Q: The target is a bacterial 4Fe-4S domain-containing protein: MYLESISLIKILPCMAEPGKIIVIGEPSRKLDEVLPYLATLPNVISYNPETRTLTLRRQPGFISLYSDKAYITKVQDTEEGLELFKALVDAINATWDHRDELVALTARKHAPRPLDIWTLLPQTNCKKCGEATCMAFACNLLLQERELEECQPMQANEGFAERRATLEAMLA

The starting minibinder is: SYRRFRRRFIRLAKKYNNEFKKFFKFLVGDGYEEYLDKLEALDEADEDESDEIVDELKDLLFLQ

In silico complex, binder last:
Amino acid sequence: MYLESISLIKILPCMAEPGKIIVIGEPSRKLDEVLPYLATLPNVISYNPETRTLTLRRQPGFISLYSDKAYITKVQDTEEGLELFKALVDAINATWDHRDELVALTARKHAPRPLDIWTLLPQTNCKKCGEATCMAFACNLLLQERELEECQPMQANEGFAERRATLEAMLA
Amino acid sequence: SYRRFRRRFIRLAKKYNNEFKKFFKFLVGDGYEEYLDKLEALDEADEDESDEIVDELKDLLFLQ
Repeated sequence: MYLESISLIKILPCMAEPGKIIVIGEPSRKLDEVLPYLATLPNVISYNPETRTLTLRRQPGFISLYSDKAYITKVQDTEEGLELFKALVDAINATWDHRDELVALTARKHAPRPLDIWTLLPQTNCKKCGEATCMAFACNLLLQERELEECQPMQANEGFAERRATLEAMLA
Repeated sequence: SYRRFRRRFIRLAKKYNNEFKKFFKFLVGDGYEEYLDKLEALDEADEDESDEIVDELKDLLFLQ
């Protein structure tokens, strides 16, 4: 067993989806040692071992794991948030307890795909960034031809704050 | 490629399903077993097969 709990320390409203929340939790043990094994999860969008950050896709929303905190987005209410933290603790412990069947990743995962980025963008194809579609913008973010700040809707709307942070981590 | 590492985790999650199922249900919904199967198939697919599997994954992710 690696971890006893993830304690809820903060709740933020989701401005883009009224009635949903972001839950922020503090793990009872720093995640540094288990993150390299969690990085082989099938739903990983990005992993940076230098900053000790791991981002997982979920439906809906995302999970962002750090050494000392966990963010879960688009949570229905506090009760679901607590259930999610409990399930995450169980998954972390199962990963740790069976880590001899896994490989620890020590290198950065470099392969966000245009589709991974696109699912985080507003998907309005508004053209304010100068690209014809949000998919084209996603491709040019990966090519470093565009900067994330050029997506005006994402910069202006606090409802995109967690997506913006996730994209920054994926692109760094 | 991290394809073989991801495949190890998928097999671990299937082997110890009772320990992982609640977590994966929160990640992808009630279709998580199909999601894991499609990810495994994607790791083994050629380019044409990959395009079809990606379309199926989009449907799974966006129907929830």

A: All structures and outcomes here come from prediction rather than measurement.

Q: Does serine in place of the binder's Tyr2, with alanine in place of Leu27, weaken or strengthen binding?

A: It's predicted to weaken it greatly. In the starting design, Tyr2 rests against the target's Leu105 and Lys109 and hydrogen-bonds to the Arg108 backbone. Leu27 meets target Arg58 and forms a backbone hydrogen bond with Gln59. This candidate has no reliable bound arrangement. Shrinking both side chains may remove needed packing, but their effects can't be separated. The starting design remains the template, the best so far, on which each candidate is built.

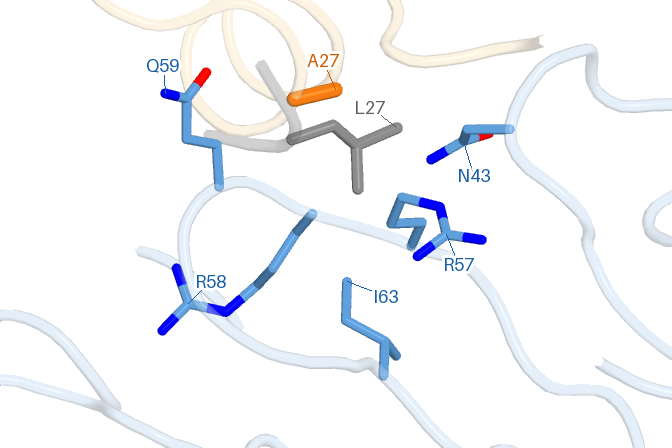
Alanine in place of Leu27 near target Arg58 and Gln59, with the old side chain gray, the new one orange and target residues blue. Throughout, dashed lines are the polar contacts of just the one model drawn; some don't hold up in repeat predictions, and the text doesn't count them.

Q: Would alanine in place of Phe5 hurt how the binder sticks?

A: No, it's predicted to help. Phe5, in the first helix, lies against the target's Thr40, Val103 and Leu105, while alanine keeps only Thr40. The lost contacts don't explain the gain, though the ring may be too bulky for the helix to settle comfortably. Ala5 joins the template.

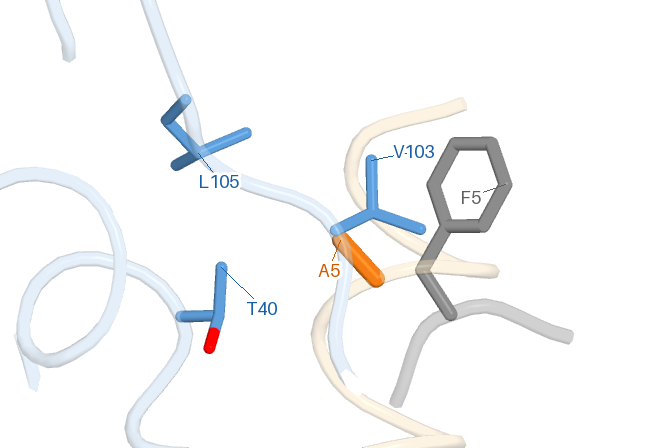
Alanine in place of Phe5 by target Thr40, Val103 and Leu105, with the old binder laid onto the new pose.

Q: I'm thinking about asparagine in place of Gly31. Is it worth it?

A: Not for binding; no change is expected. Neither residue makes lasting contact with the target from this binder loop, so the template keeps glycine.

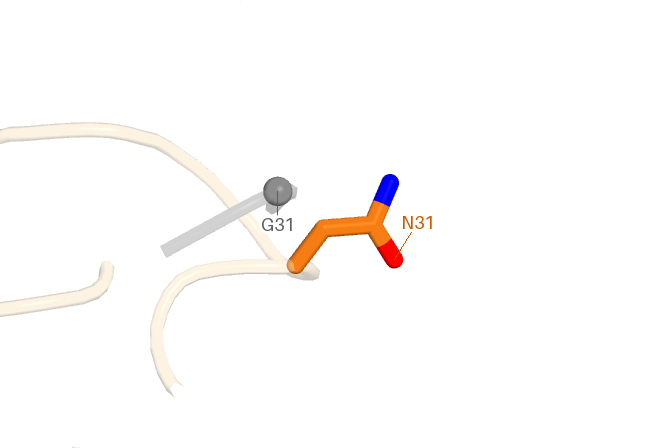
Asparagine in place of Gly31, with no target residue close enough to draw.

Q: Can you tell me whether asparagine in place of Glu19 improves or worsens binding?

A: Neither; it looks neutral in the prediction. Both residues touch target Ala94 from the second helix. Glutamate's hydrogen bond to target His98 disappears, but the binder's Tyr16 forms one with that histidine, which may compensate. Glu19 stays.

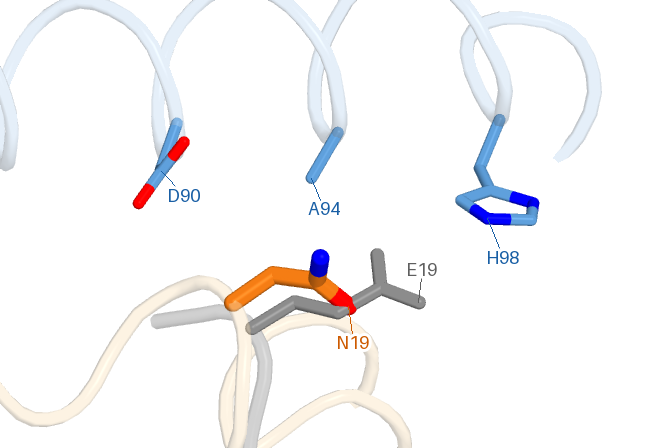
Asparagine in place of Glu19 near target Asp90, Ala94 and His98.

Q: Does threonine in place of Val54 weaken or strengthen binding?

A: Neither; predicted binding is steady. Threonine is about valine's size but more polar, and neither engages the target consistently from this spot in the fourth helix. The template is unchanged.

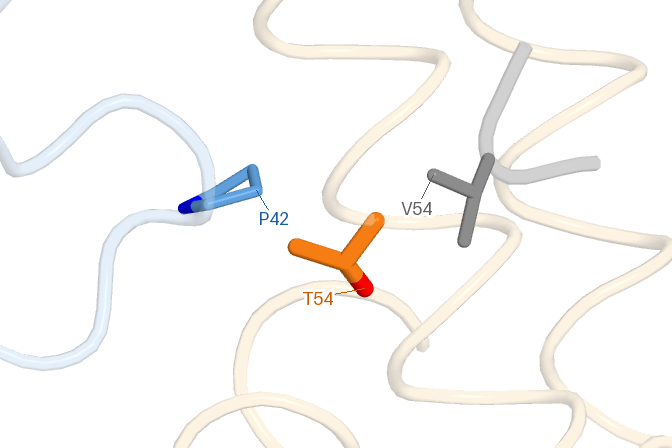
Threonine in place of Val54 near target Pro42, with the old binder laid onto the new pose.

Q: Would tyrosine in place of Leu36 hurt binding?

A: No, no real effect is expected. Leu36, in the third helix, only grazes target Pro42, and the larger tyrosine finds no stable contact, so there seems little to lose. Leu36 stays.

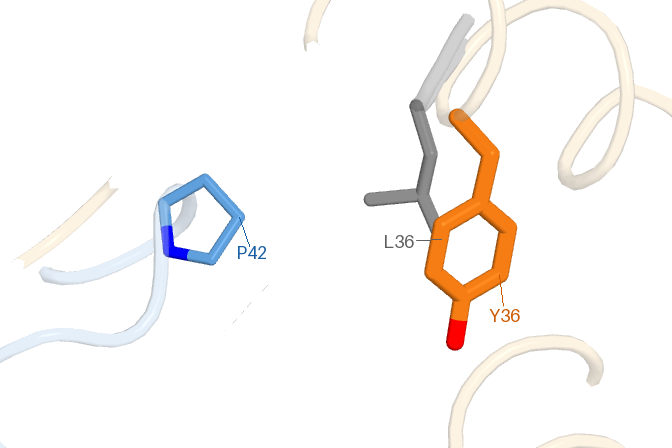
Tyrosine in place of Leu36 near target Pro42.

Q: What about valine in place of Arg3? Is that worthwhile?

A: Not for binding, which is predicted to stay level. Neither residue holds on to the target from this first-helix position. Elsewhere, the binder's Phe62 picks up contact with target Arg57, without evident benefit. The template keeps Arg3.

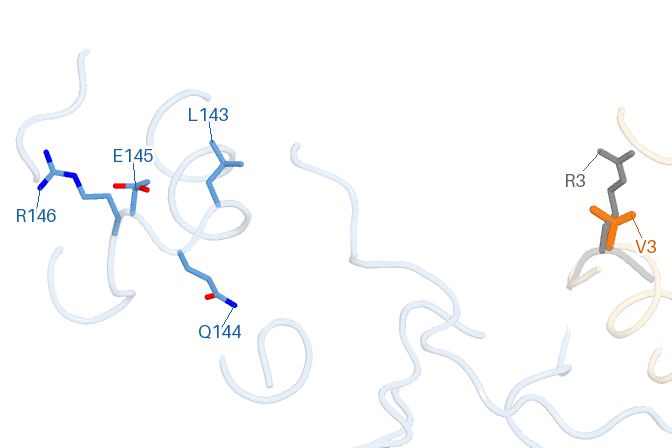
Valine in place of Arg3, with target Leu143, Gln144, Glu145 and Arg146.

Q: Can you tell me whether serine in place of Tyr16 improves or worsens binding?

A: It worsens predicted binding sharply. From the loop after the first helix, Tyr16 lays its ring against target His98 and hydrogen-bonds to Glu101. Serine has a hydroxyl too, but apparently lacks the reach, and only brushes His98. The binder's Leu12 also loses target Glu101, although Ala5 gains Val103. Tyr16 stays.

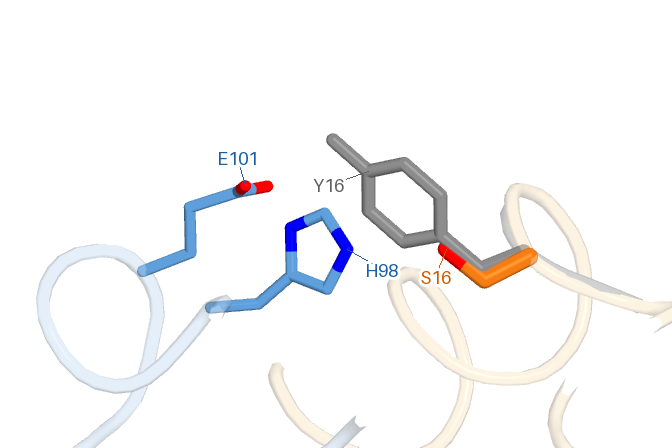
Serine in place of Tyr16 beside target His98 and Glu101.

Q: Does leucine in place of Phe23, with asparagine in place of Gly31, weaken or strengthen binding?

A: The pair is predicted to strengthen it. Phe23, in the second helix, meets a nonpolar target patch of Leu41, Ala87, Leu88 and Ala91; leucine keeps Leu88 and Ala91. The binder's Phe26 now reaches target Glu80, and Tyr16 takes over from Glu19 in hydrogen-bonding to target His98.

Asn31 still has no settled contact and looks neutral alone, so leucine is the likely cause, perhaps because a smaller hydrophobic side chain lets the helix seat better. Both mutations enter the template.

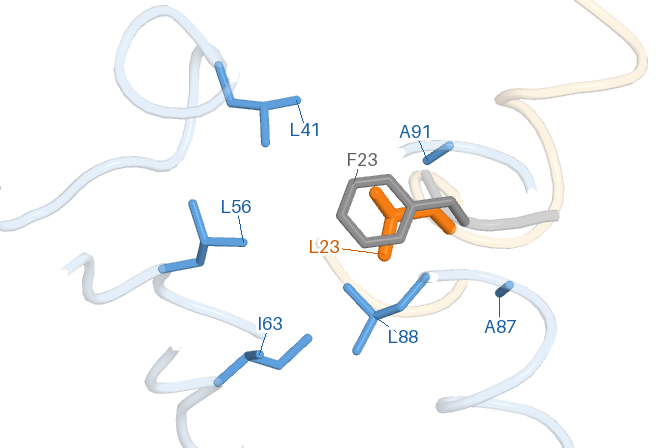
Leucine in place of Phe23 among target Leu41, Ala87, Leu88 and Ala91.

Q: Would proline in place of Glu19, with phenylalanine in place of Leu23, hurt binding?

A: Yes, it's predicted to hurt. Proline still touches target Ala94, and phenylalanine regains Leu41 and Ala87. However, the binder loses the hydrogen bonds from Tyr16 to target His98 and from Leu61's backbone to target Gln59, and Phe26 leaves target Glu80. The ring may undo leucine's fit, and proline, lacking a backbone amide hydrogen, may disturb the helix. Neither can be blamed alone, and neither is kept.

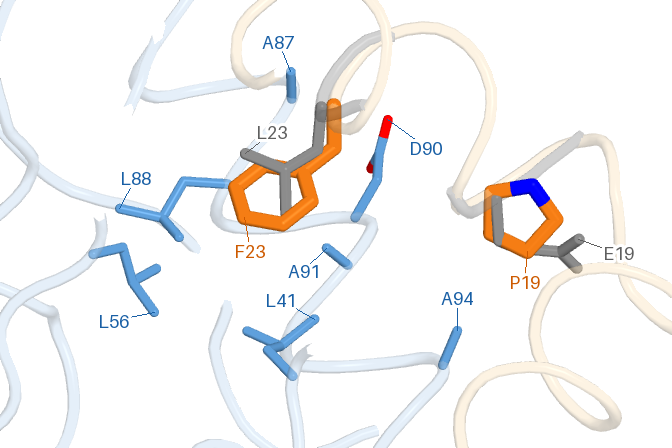
Proline in place of Glu19 and phenylalanine in place of Leu23, near target Leu41, Ala87, Leu88, Ala91 and Ala94.

Q: Is phenylalanine in place of Leu63 worth considering?

A: Not for binding; no change is expected. In the binder's terminal loop, neither side chain finds a lasting partner on the target. Leu63 stays.

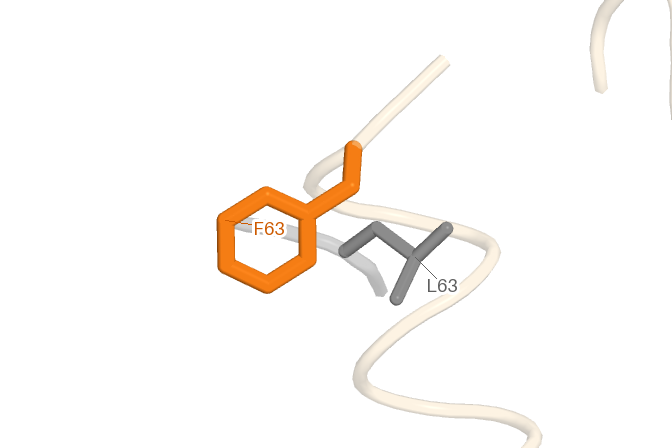
Phenylalanine in place of Leu63, with no target residue within drawing distance.

Q: Can you tell me whether valine in place of Leu23 improves or worsens binding?

A: It makes predicted binding far worse. Leu23 nestles against the target's Leu88 and Ala91, whereas the valine candidate can't be placed on the target with confidence. Valine is shorter, branches close to the backbone and suits helices less well, so hydrophobicity alone seems insufficient here. The template keeps leucine.

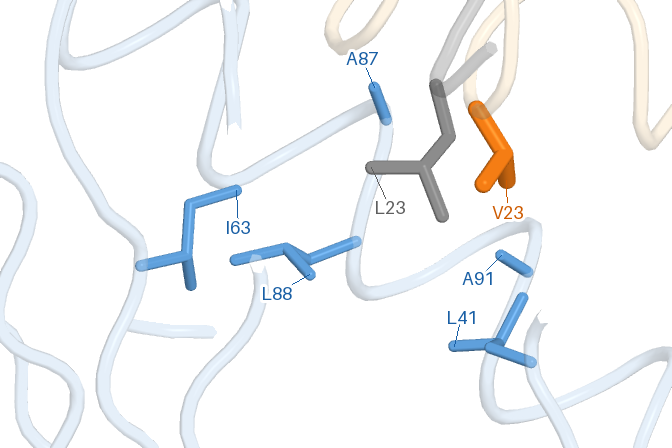
Valine in place of Leu23 near target Leu88 and Ala91, with the candidate laid onto the earlier design's pose.

Q: Does aspartate in place of Tyr2, with threonine in place of Leu61, weaken or strengthen binding?

A: Neither; computed binding holds steady. In this template, Tyr2 touches the target's Thr40, Leu105 and Lys109 and hydrogen-bonds to the Leu41 backbone; aspartate keeps none of that. In the fourth helix, Leu61's backbone hydrogen bond to target Gln59 gives way to a faint touch, and binder Tyr35 loses its hydrogen bond to target Asn43.

The contacts don't explain why these losses are tolerated. The result hints that Leu27 matters more than Tyr2 in the first candidate, though the templates and mutations differ. Neither mutation is carried forward.

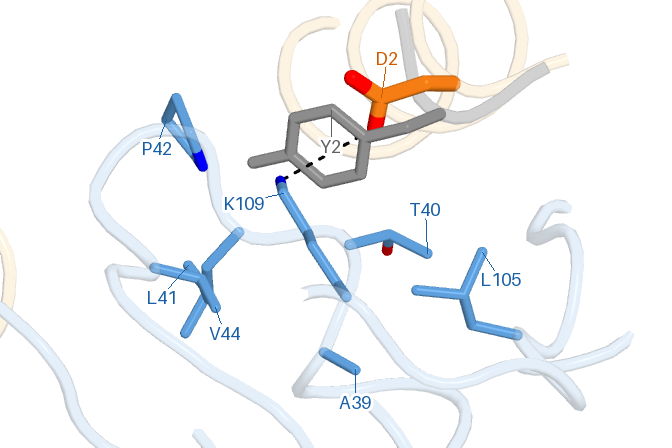
Aspartate in place of Tyr2 near target Thr40, Leu41, Leu105 and Lys109.

Q: Would threonine in place of Phe9 hurt how the binder sticks?

A: Yes, weaker binding is predicted. Phe9 extends from the first helix to the target's Thr40, Leu41, Thr95 and Leu102. Threonine keeps Thr40 and Leu41 and adds a hydrogen bond to Thr40, which apparently can't replace the ring's nonpolar reach. Binder Tyr2 also lets go of target Thr40 and Leu41, while Ala5 and Ile10 gain target Val103 and Pro42, respectively. Phe9 stays.

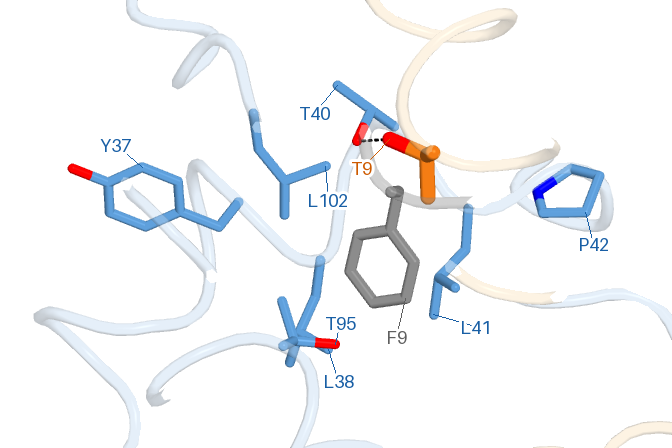
Threonine in place of Phe9 among target Thr40, Leu41, Thr95 and Leu102.

Q: I'm thinking about threonine in place of Tyr35. Is it worth it?

A: Probably not; binding is predicted to fall. Tyr35, in the third helix, both leans on and hydrogen-bonds to target Asn43, and threonine seems too short to do either. The binder's Tyr2 again loses target Thr40 and Leu41. The template keeps Tyr35.

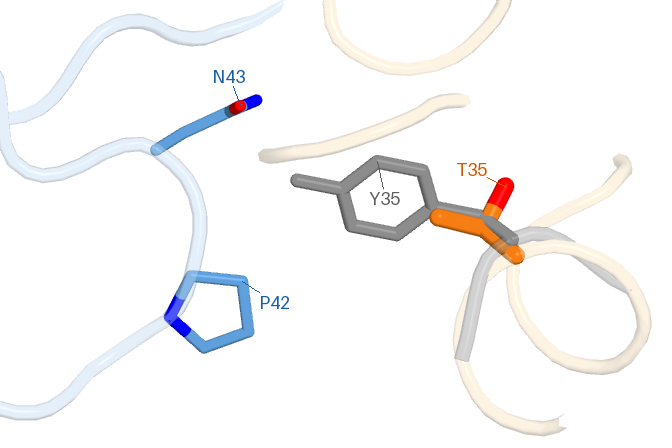
Threonine in place of Tyr35 near target Pro42 and Asn43.

Q: Can you tell me whether methionine in place of Phe9 improves or worsens binding?

A: Neither; the prediction is neutral. Methionine loses target Thr95 but keeps Thr40, Leu41 and, unlike threonine, Leu102. That suggests a long hydrophobic side chain can stand in for the ring. Elsewhere, binder Phe62 gains target Leu115, while Tyr2 and Phe24 lose their packing against target Thr40 and Leu41, respectively. Phe9 stays.

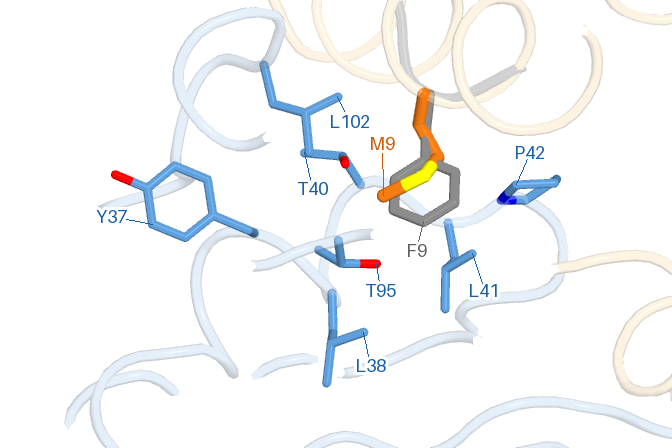
Methionine in place of Phe9 among target Thr40, Leu41, Thr95 and Leu102.

Q: Does isoleucine in place of Lys58 weaken or strengthen binding?

A: It strengthens predicted binding. Lys58, in the fourth helix, has no regular partner on the target, whereas isoleucine sits against target Pro42. The binder's Ile10 and Leu61 also close on that proline, so the gain plausibly comes from a hydrophobic cluster around its ring. Binder Ala5 gains target Val103, while Tyr2 gives up target Thr40 and Leu41, and Arg8 leaves target Leu102. Ile58 joins the template.

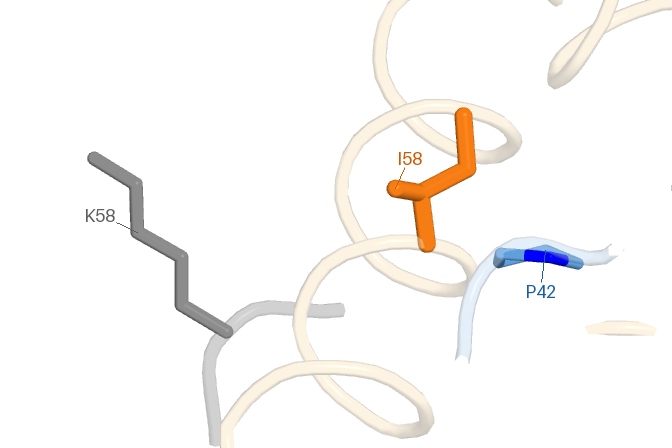
Isoleucine in place of Lys58 beside target Pro42, with the old binder laid onto the new pose.

Q: Would serine in place of Arg8 hurt binding?

A: No, little effect is expected. Arg8, in the first helix, rests on target Val103, while serine only skims Glu101 and Leu102. Binder Ala5 loses Val103 as well, and Leu63 gains a backbone hydrogen bond to target Arg113. Contact with Val103 seems dispensable, but the template keeps Arg8.

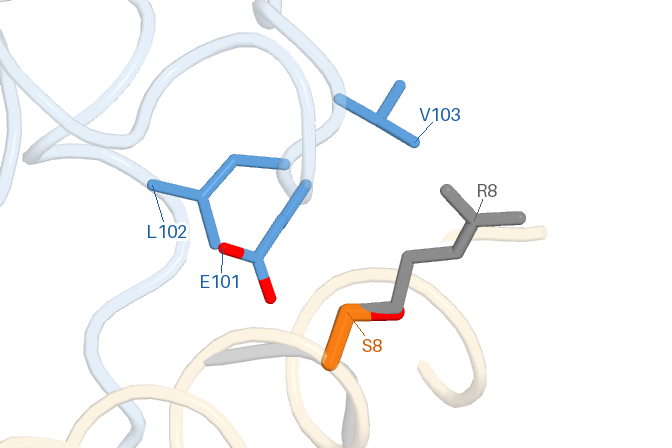
Serine in place of Arg8 near target Glu101, Leu102 and Val103.

Q: How about tyrosine in place of Phe62? Is that worth it?

A: Not for binding; no change is predicted. This fourth-helix residue loses its contact with target Arg113 but keeps its backbone hydrogen bond to Arg57, which needs no particular side chain. Phe62 stays.

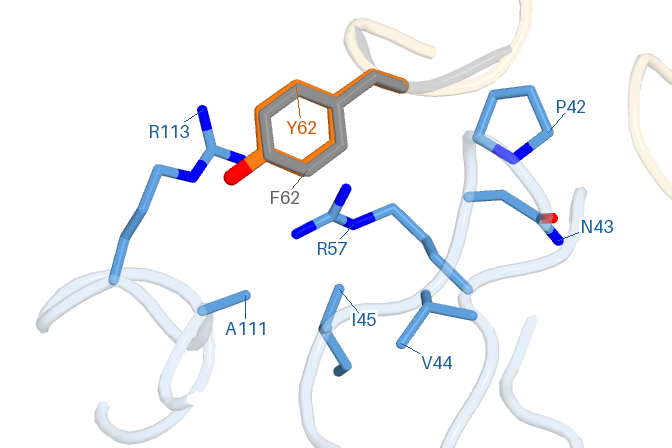
Tyrosine in place of Phe62 near target Arg57 and Arg113.

Q: Which design comes out best overall?

A: The one with alanine in place of Phe5, leucine in place of Phe23, asparagine in place of Gly31 and isoleucine in place of Lys58. It's predicted to bind far better than the start, with a confidently modelled interface: SYRRARRRFIRLAKKYNNEFKKLFKFLVGDNYEEYLDKLEALDEADEDESDEIVDELIDLLFLQ

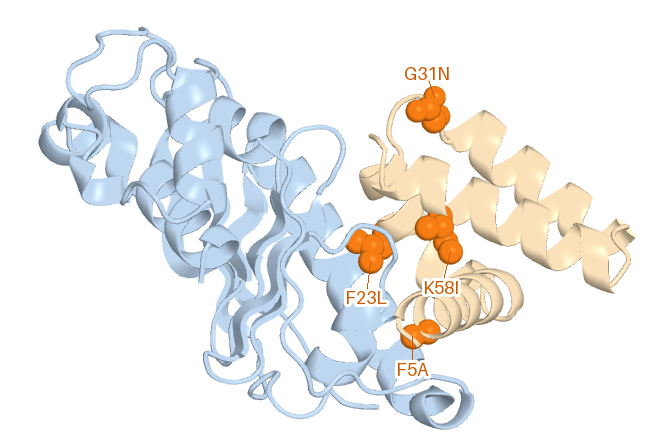
The whole final complex, with the target pale blue, the binder pale orange and the side chains that differ from the start as orange spheres.

Q: So what does this target want from a binder?

A: The predictions favor hydrophobic side chains sized to each patch. On the binder, that means small alanine at position 5 by target Thr40, phenylalanine or methionine at 9 reaching target Leu102, leucine at 23 against target Leu88 and Ala91, and isoleucine at 58 on target Pro42. At polar sites they favor tyrosines that both pack and hydrogen-bond: Tyr16 with target His98 and Glu101, and Tyr35 with target Asn43, though that contact doesn't persist in the final model.

They argue against short polar residues at binder positions 9, 16 and 35, valine at 23, and shrinking Tyr2 and Leu27 together. They also disfavor phenylalanine at 5 and probably at 23, even though it touches more of the target, so fit appears to matter more than bulk.